# Mutating a minibinder against an archaeal UPF0033 protein

The target is a UPF0033 domain-containing protein from Archaea.

Target sequence: MTPRADKQLNCVRMFCPMPVIKTKVELEKLQVGQILEIIADDPAAELDLPSLAKSTGHEVVAVEKTDKDIHVFIKKIK

Starting binder sequence: SERRKRELVRRLEEVYERNGENFLEEMERVLEEMLRAGFSREEIMRLIRRIFREFGIRMVFVEGSNESARLVRLPSGERVLVLPPRQ

Co-folded model of the target and the binder:
Amino acid sequence: MTPRADKQLNCVRMFCPMPVIKTKVELEKLQVGQILEIIADDPAAELDLPSLAKSTGHEVVAVEKTDKDIHVFIKKIK
Amino acid sequence: SERRKRELVRRLEEVYERNGENFLEEMERVLEEMLRAGFSREEIMRLIRRIFREFGIRMVFVEGSNESARLVRLPSGERVLVLPPRQ
């Protein structure tokens, strides 16, 4: 079951560290409790985005992989 | 050409080796040249991952800073990519 997201950030065609930078900016704009979906095609994002969430105190609620993309769902905690 | 491609790989490594405030701008410029020279996106992603691993680069998030993303070398020898807090 795919989580529902309040906002989507498209990072396809971006190279490290751009998906991490943009995710951080978008999370700062959200309200506590909202979920951001990040879409990336750089394999590094699979590890980097959860690491960002952990270091900034947010929660990864799902990581889903498709044929070509990675979808990371991060819930803003604080 | 093969020589041009090797030059571009060295230039990308140099962007990640230098301490500087223009890291993102320099990185993007080199990446654009690499794409024009025929590197695939997969090749570029592998190179960046290798550079992070070989140089031991960690990403650090700094609150309250207005500075652009930049790569710095700590006195311990550790390299960190400092990410901007906002905007």
């Amino acid at each position: 079951m795919t989580p529902r997201a309040d906002k989507q950030l498209n990072c396809v065609r971006m190279f490290c560290p751009m998906p991490v930078i943009k995710t951080k900016v978008e999370l700062e704009k959200l309200q506590v409790g909202q979920i951001l979906e990040i879409i990336a095609d750089d394999p590094a994002a699979e590890l980097d985005l959860p690491s960002l969430a952990k270091s900034t105190g947010h929660e990864v609620v799902a990581v889903e992989k498709t044929d070509k993309d990675i979808h990371v769902f991060i819930k803003k905690i604080k | 050409s093969e020589r041009r491609k090797r030059e571009l790989v060295r230039r990308l490594e140099e962007v990640y080796e230098r301490n500087g405030e223009n890291f993102l701008e320099e990185m993007e410029r080199v990446l654009e040249e690499m794409l024009r020279a025929g590197f695939s996106r997969e090749e570029i992603m592998r190179l960046i991952r290798r550079i992070f691993r070989e140089f031991g680069i960690r990403m650090v998030f700094v609150e309250g800073s207005n500075e652009s993303a930049r790569l710095v070398r700590l006195p311990s020898g550790e390299r960190v990519l400092v990410l901007p807090p906002r905007q």

Every structure and binding effect described here is predicted by computation, not measured.

## 1. Ile44 and Met59

The first variant changes the binder's isoleucine 44 to arginine and methionine 59 to leucine, and predicted affinity falls. In the parent, here the starting design, Ile44 on helix 3 rests against target Phe15, and Met59 on strand 1 meets target Asp48. The variant cannot be placed reliably on the target. A charge beside the phenyl ring may be the trouble, but neither mutation is tested alone.

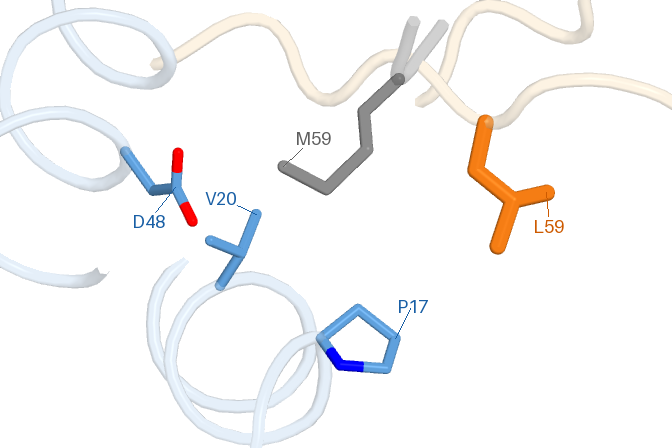
Methionine 59 (gray) to leucine (orange), overlaid on the parent's pose, with target Pro17, Val20 and Asp48 in blue. In every panel, a dashed line is a polar contact in that particular model; the description keeps to bonds found in a majority of the models.

## 2. Leu24 and Ile44

Mutating leucine 24 to glycine and isoleucine 44 to serine gives a poorer predicted binder. Leu24, on helix 2, normally covers target Pro17 and Ile21, while Ile44 meets target Phe15. No dependable complex emerges, plausibly because both mutations strip away nonpolar surface and glycine can loosen a helix.

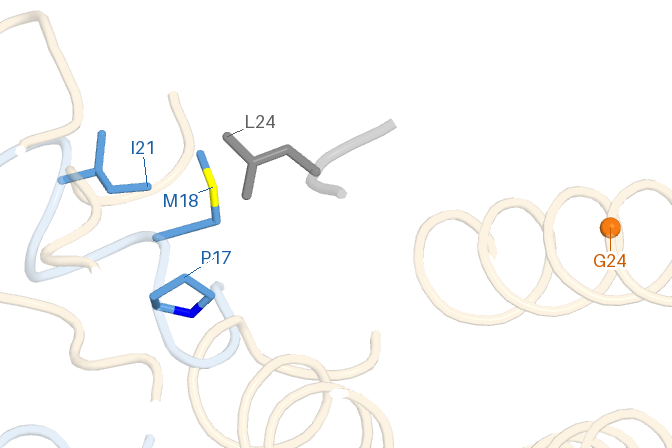
Leucine 24 to glycine, superposed on the parent, with target Pro17, Met18 and Ile21.

## 3. Leu24 and Met45

Leucine 24 to phenylalanine, with methionine 45 to isoleucine, is predicted to weaken binding. The parent's Met45 lies along target Phe15 and Asp42, and the variant's binding mode is uncertain. A rigid ring may fit poorly by target Pro17 and Ile21, or branched isoleucine may lack methionine's reach.

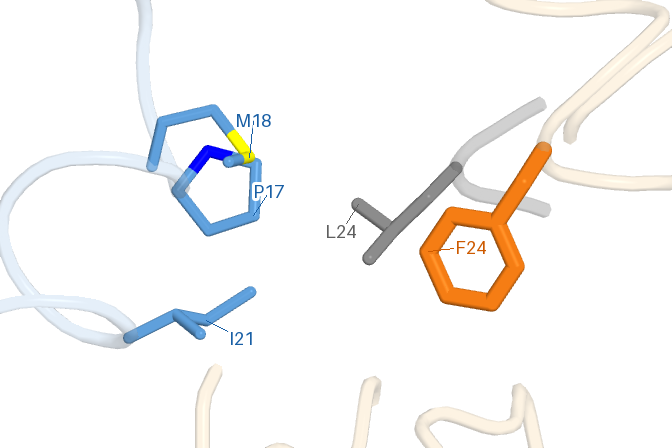
Leucine 24 to phenylalanine in the parent's pose, beside target Pro17, Met18 and Ile21.

## 4. Phe61 and Pro84

With phenylalanine 61 to methionine and proline 84 to tryptophan, predicted affinity is about unchanged. Met61, on strand 1, keeps target Val20, Lys24 and Leu52 but loses Ser55. Trp84 leans on target Lys24, which proline only grazed, and binder Glu67 gains packing on target Ile21 and Lys22 and a salt bridge to the latter. Gains and losses may cancel, and the parent stays.

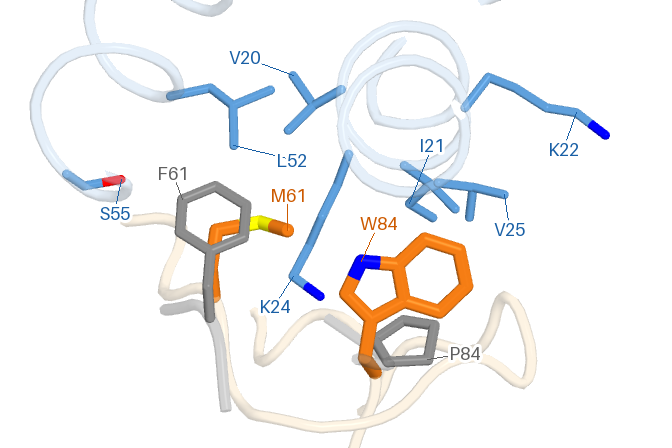
Phenylalanine 61 to methionine and proline 84 to tryptophan, with target Val20, Lys24, Leu52 and Ser55.

## 5. Leu24 and Leu81

Changing leucine 24 to alanine and leucine 81 to lysine brings a predicted loss. Both leucines touch target Pro17 in the parent, Leu81 from strand 3. The variant has no trustworthy placement, but a shortened side chain and a charged one would both seem poor partners for a nonpolar proline ring.

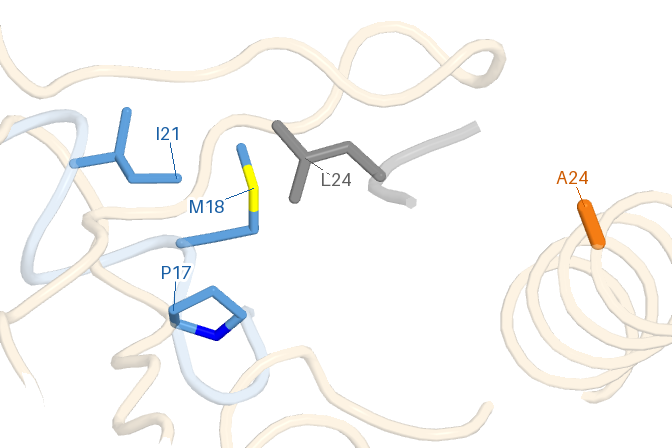
Leucine 24 to alanine, overlaid on the parent, with target Pro17, Met18 and Ile21.

## 6. Leu24 and Ile48

The variant carrying leucine 24 to methionine and isoleucine 48 to tryptophan is expected to be a weaker binder. Ile48, on helix 3, is another of the side chains around target Phe15, and tryptophan may overcrowd that cluster. Methionine could also fit target Pro17 less snugly than leucine. The modelled complex is too uncertain to decide.

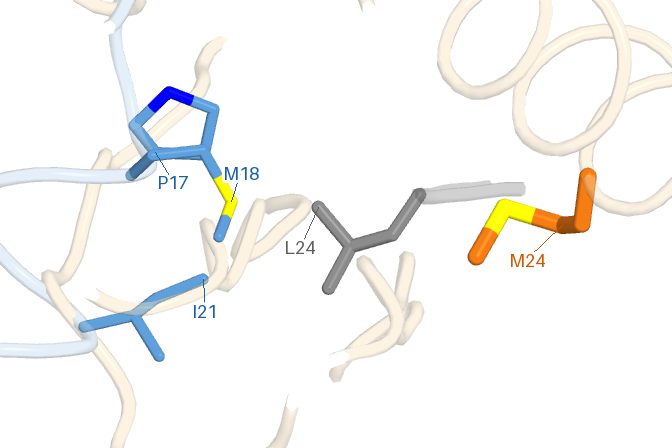
Leucine 24 to methionine in the parent's pose, near target Pro17, Met18 and Ile21.

## 7. Arg41 and Ile48

Predicted affinity falls on mutating arginine 41 to glutamate and isoleucine 48 to leucine. The parent's Arg41, on helix 3, lies against target Arg13 and Phe15 and forms a salt bridge with target Asp41. The variant finds no convincing orientation. Glutamate may be repelled by that aspartate, though leucine's different branching beside target Phe15 could also matter.

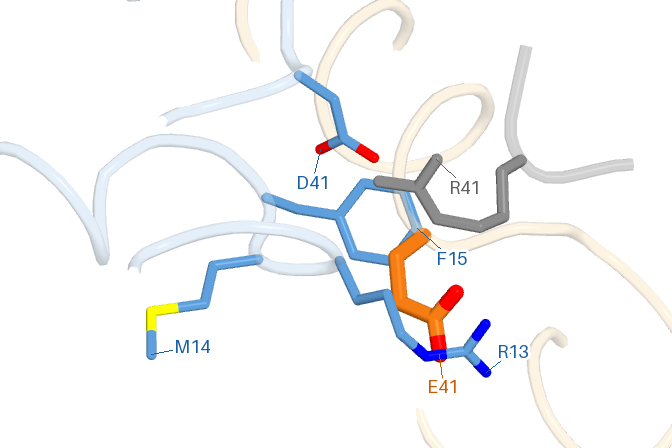
Arginine 41 to glutamate, superposed on the parent, with target Arg13, Phe15 and Asp41.

## 8. Arg41 and Ile44

Arginine 41 to tyrosine, with isoleucine 44 to valine, leaves predicted binding much as it was. Tyr41 gives up the salt bridge but still covers target Arg13 and Phe15, and Val44 still reaches that ring. Binder Leu35, Pro84 and Arg86 pick up target Phe15, Ile21 and Glu28, respectively. The salt bridge seems dispensable when packing holds, but the parent is retained.

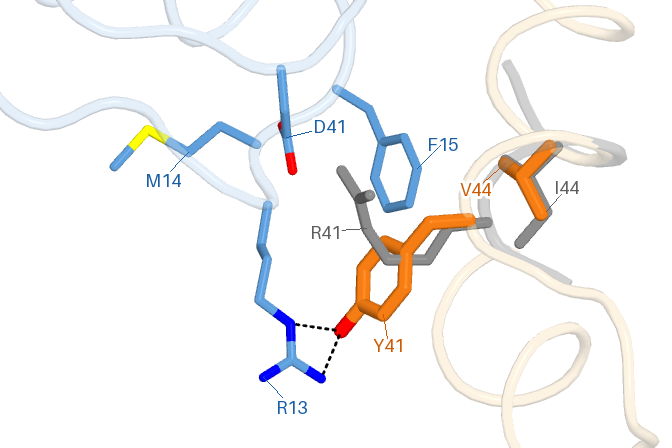
Arginine 41 to tyrosine and isoleucine 44 to valine, with target Arg13, Phe15 and Asp41.

## 9. Met45 and Leu83

Mutating methionine 45 to arginine and leucine 83 to valine gives a better predicted binder, which becomes the parent. Arg45 keeps the packing on target Phe15 and Asp42 and now engages target Asp41 through packing, a salt bridge and a hydrogen bond to its backbone. Arginine suits such a spot, offering a nonpolar stem to the ring and a positive tip to the acidic loop.

Val83, on strand 3, still touches target Ile21. Elsewhere, the backbone of binder Val62 gains a hydrogen bond to target Lys24, while binder Leu24 loses target Pro17. Arginine is the likelier contributor, though it is not isolated.

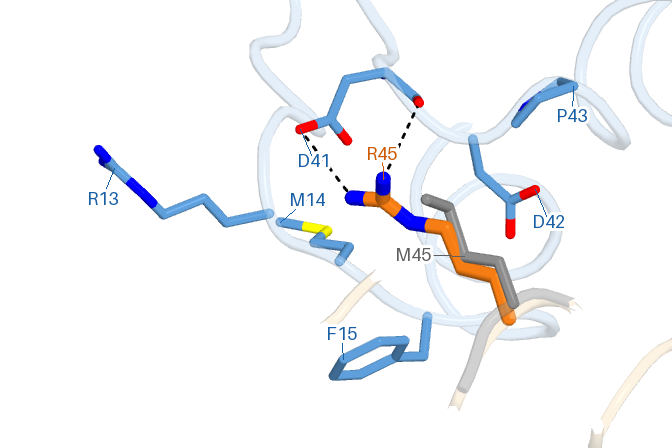
Methionine 45 to arginine, with target Phe15, Asp41 and Asp42.

## 10. Leu81 and Arg86

Leucine 81 to lysine, paired with arginine 86 to valine, produces a large predicted loss. The parent's Arg86 only brushes target Val25, whereas Leu81 sits on target Pro17. Both variants containing Lys81 lack a reliable placement, which suggests, without proving, that charge is unwelcome there.

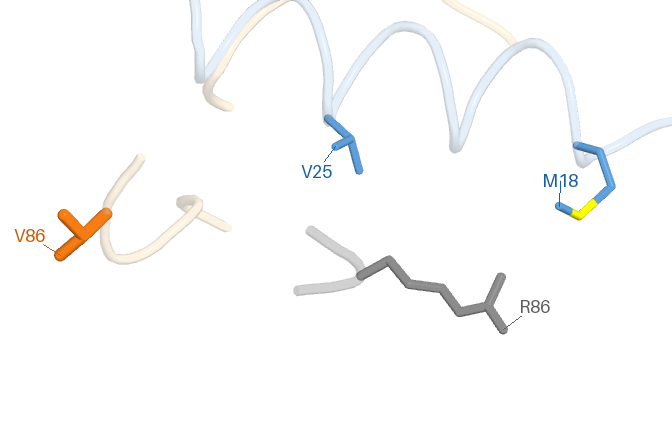
Arginine 86 to valine, overlaid on the parent, with target Met18 and Val25.

## 11. Phe61 and Val62

With phenylalanine 61 to tyrosine and valine 62 to glycine, predicted affinity rises, and both mutations are carried forward. Tyr61 covers the same helical patch as the parent's phenylalanine: target Val20, Lys24, Leu52, Ser55 and Thr56. Gly62 preserves the backbone hydrogen bond to target Lys24.

Further along the binder's loop, the Gly64 backbone now also bonds to that lysine, Ser65 meets target Glu28 as Pro85 leaves it, and Glu67 reaches target Ile21. Glycine's flexibility may let the loop settle closer, while tyrosine's hydroxyl may suit the patch's polar rim.

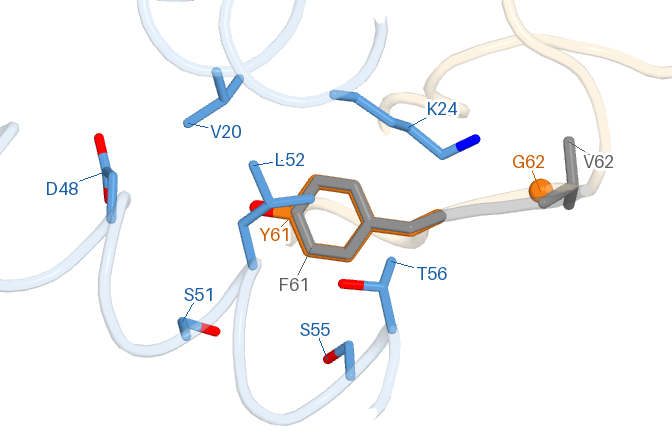
Phenylalanine 61 to tyrosine and valine 62 to glycine, with target Val20, Lys24, Leu52, Ser55 and Thr56.

## 12. Glu28 and Ser68

Changing the binder's glutamate 28 to threonine and serine 68 to phenylalanine is predicted to weaken binding greatly. Thr28 loses a marginal contact with target Met18, Phe68 only skims target Ile21 as serine did, and binder Glu67 stops packing against target Lys22. These modest shifts do not explain so large an effect.

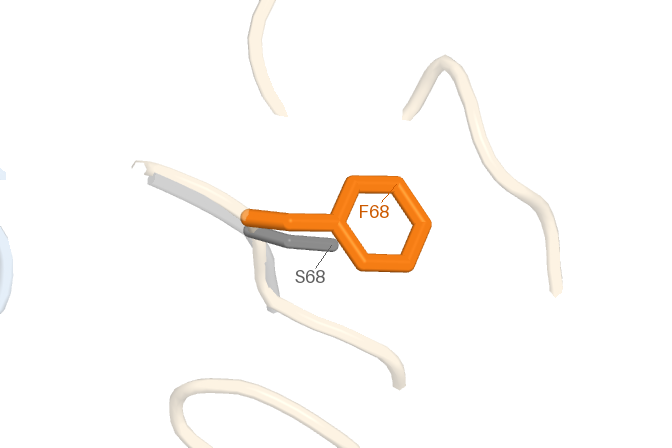
Serine 68 to phenylalanine, with no target residue near enough to draw.

## 13. Tyr61 and Gly64

Tyrosine 61 to aspartate, together with glycine 64 to histidine, makes a far poorer predicted binder. No reliable complex is found. Aspartate replaces the ring over target Val20 and Leu52 with a short, charged group, probably a bad match, and histidine may distort the backbone that bonds to target Lys24.

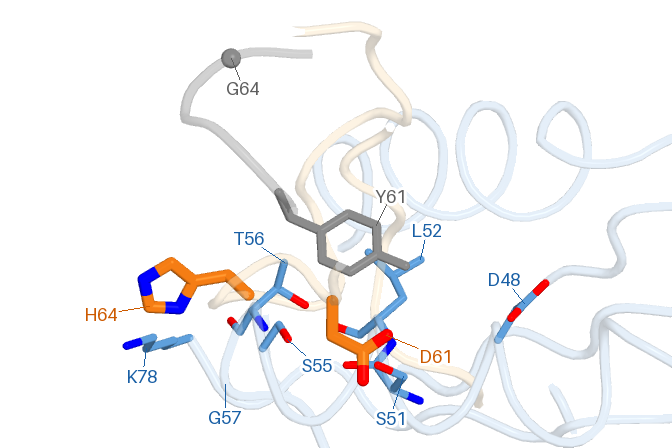
Tyrosine 61 to aspartate and glycine 64 to histidine in the parent's pose, with target Asp48, Leu52, Ser55 and Thr56.

## 14. Glu67 and Val83

Mutating glutamate 67 to isoleucine and valine 83 to isoleucine yields a predicted gain and a new parent. Ile67 stays on target Ile21 and Lys22, giving up the salt bridge to that lysine and contact with target Val25. Ile83 keeps target Ile21. Binder Leu24 regains target Pro17, while binder Met27 and Pro84 lose target Met18 and Lys24, respectively. A more nonpolar surround for target Ile21 may outweigh the lost ion pair.

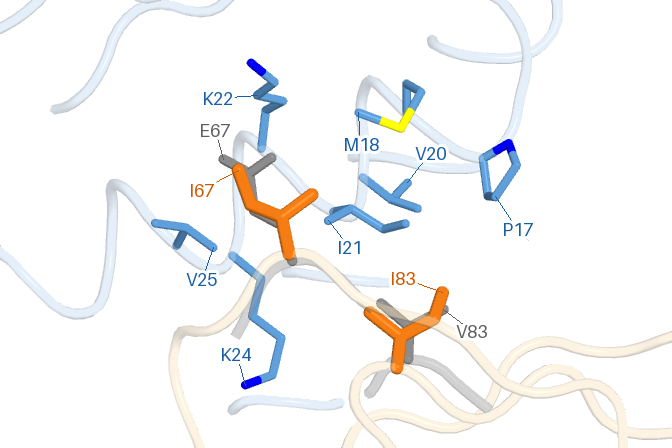
Glutamate 67 to isoleucine and valine 83 to isoleucine, with target Pro17, Ile21, Lys22 and Val25.

## 15. Ile67 and Leu71

Returning isoleucine 67 to glutamate while changing leucine 71 to serine makes predicted affinity fall. The salt bridge to target Lys22 returns, binder Tyr16 bonds to the backbone of target Cys16, and binder Met27 regains target Met18. However, position 67 no longer packs against the lysine, and binder Leu24 loses target Pro17. This fits a preference for isoleucine, although position 71 on strand 2, with no lasting target contact in either form, could act through the fold.

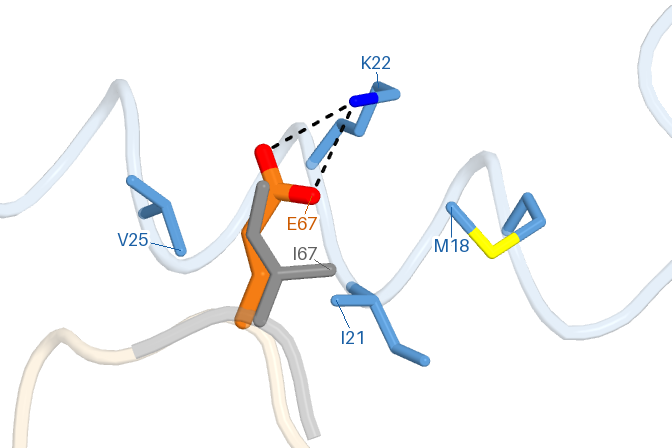
Isoleucine 67 to glutamate, with target Met18, Ile21, Lys22 and Val25.

## 16. Arg45 and Ile67

With arginine 45 to methionine and isoleucine 67 to phenylalanine, the variant is expected to be a weaker binder. Met45 keeps the packing but loses the salt bridge and hydrogen bond to target Asp41. Phe67 adds target Met18, yet binder Leu24 and Tyr61 slip off target Pro17 and Thr56, respectively. The result again points toward arginine's polar contacts, though the bulkier ring may share responsibility.

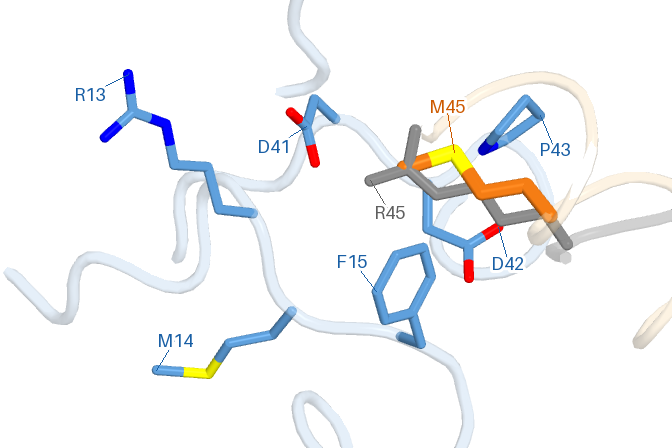
Arginine 45 to methionine, with target Phe15, Asp41 and Asp42.

## 17. Phe52 and Asn66

Phenylalanine 52 to glutamine, with asparagine 66 to tryptophan, brings a large predicted loss. Phe52, on helix 3, covers target Cys16, which glutamine hardly reaches, and Trp66 loses asparagine's faint contact with target Val25. Binder Met59 now meets the cysteine, but binder Phe23 leaves target Pro17. Removing the aromatic ring probably loosens packing around this target loop, though tryptophan may contribute.

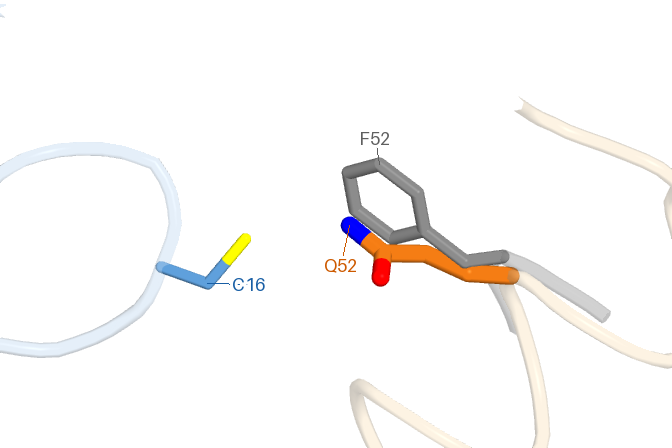
Phenylalanine 52 to glutamine, with target Cys16.

## What the target wants

The best design is variant 14, a far better predicted binder than the start, with a confidently modelled interface. Its net mutations are methionine 45 to arginine, phenylalanine 61 to tyrosine, valine 62 to glycine, glutamate 67 to isoleucine and leucine 83 to isoleucine.

Final sequence: SERRKRELVRRLEEVYERNGENFLEEMERVLEEMLRAGFSREEIRRLIRRIFREFGIRMVYGEGSNISARLVRLPSGERVLVIPPRQ

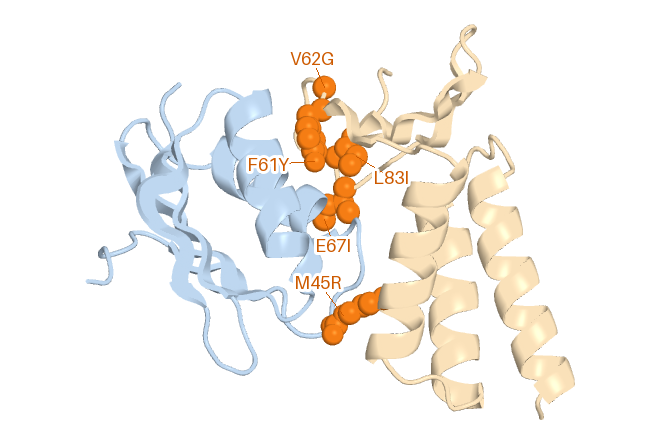
The final complex, with the target pale blue, the binder pale orange and side chains that differ from the start as orange spheres.

The predictions favor a close nonpolar fit around the target loop from Phe15 to Pro17. Binder Leu31, Ile44 and Ile48 surround the phenylalanine, Phe52 covers the cysteine, and Phe23, Leu24, Met27 and Leu81 enclose the proline. At the edge, they favor arginine at binder position 45 to pair with target Asp41, and a large side chain, arginine or tyrosine, at binder position 41.

Against the target's helices, the favored binder has isoleucines at 67 and 83 around target Ile21, tyrosine at 61 over target Val20 and Leu52, and glycines at 62 and 64 whose backbones bond to target Lys24.

Because the mutations come in pairs, single-position preferences remain inferences. The predictions argue against replacing binder Leu24, putting polar or charged groups at 44, 52 or 81, adding bulk at 48, and placing acidic side chains at 41 or 61.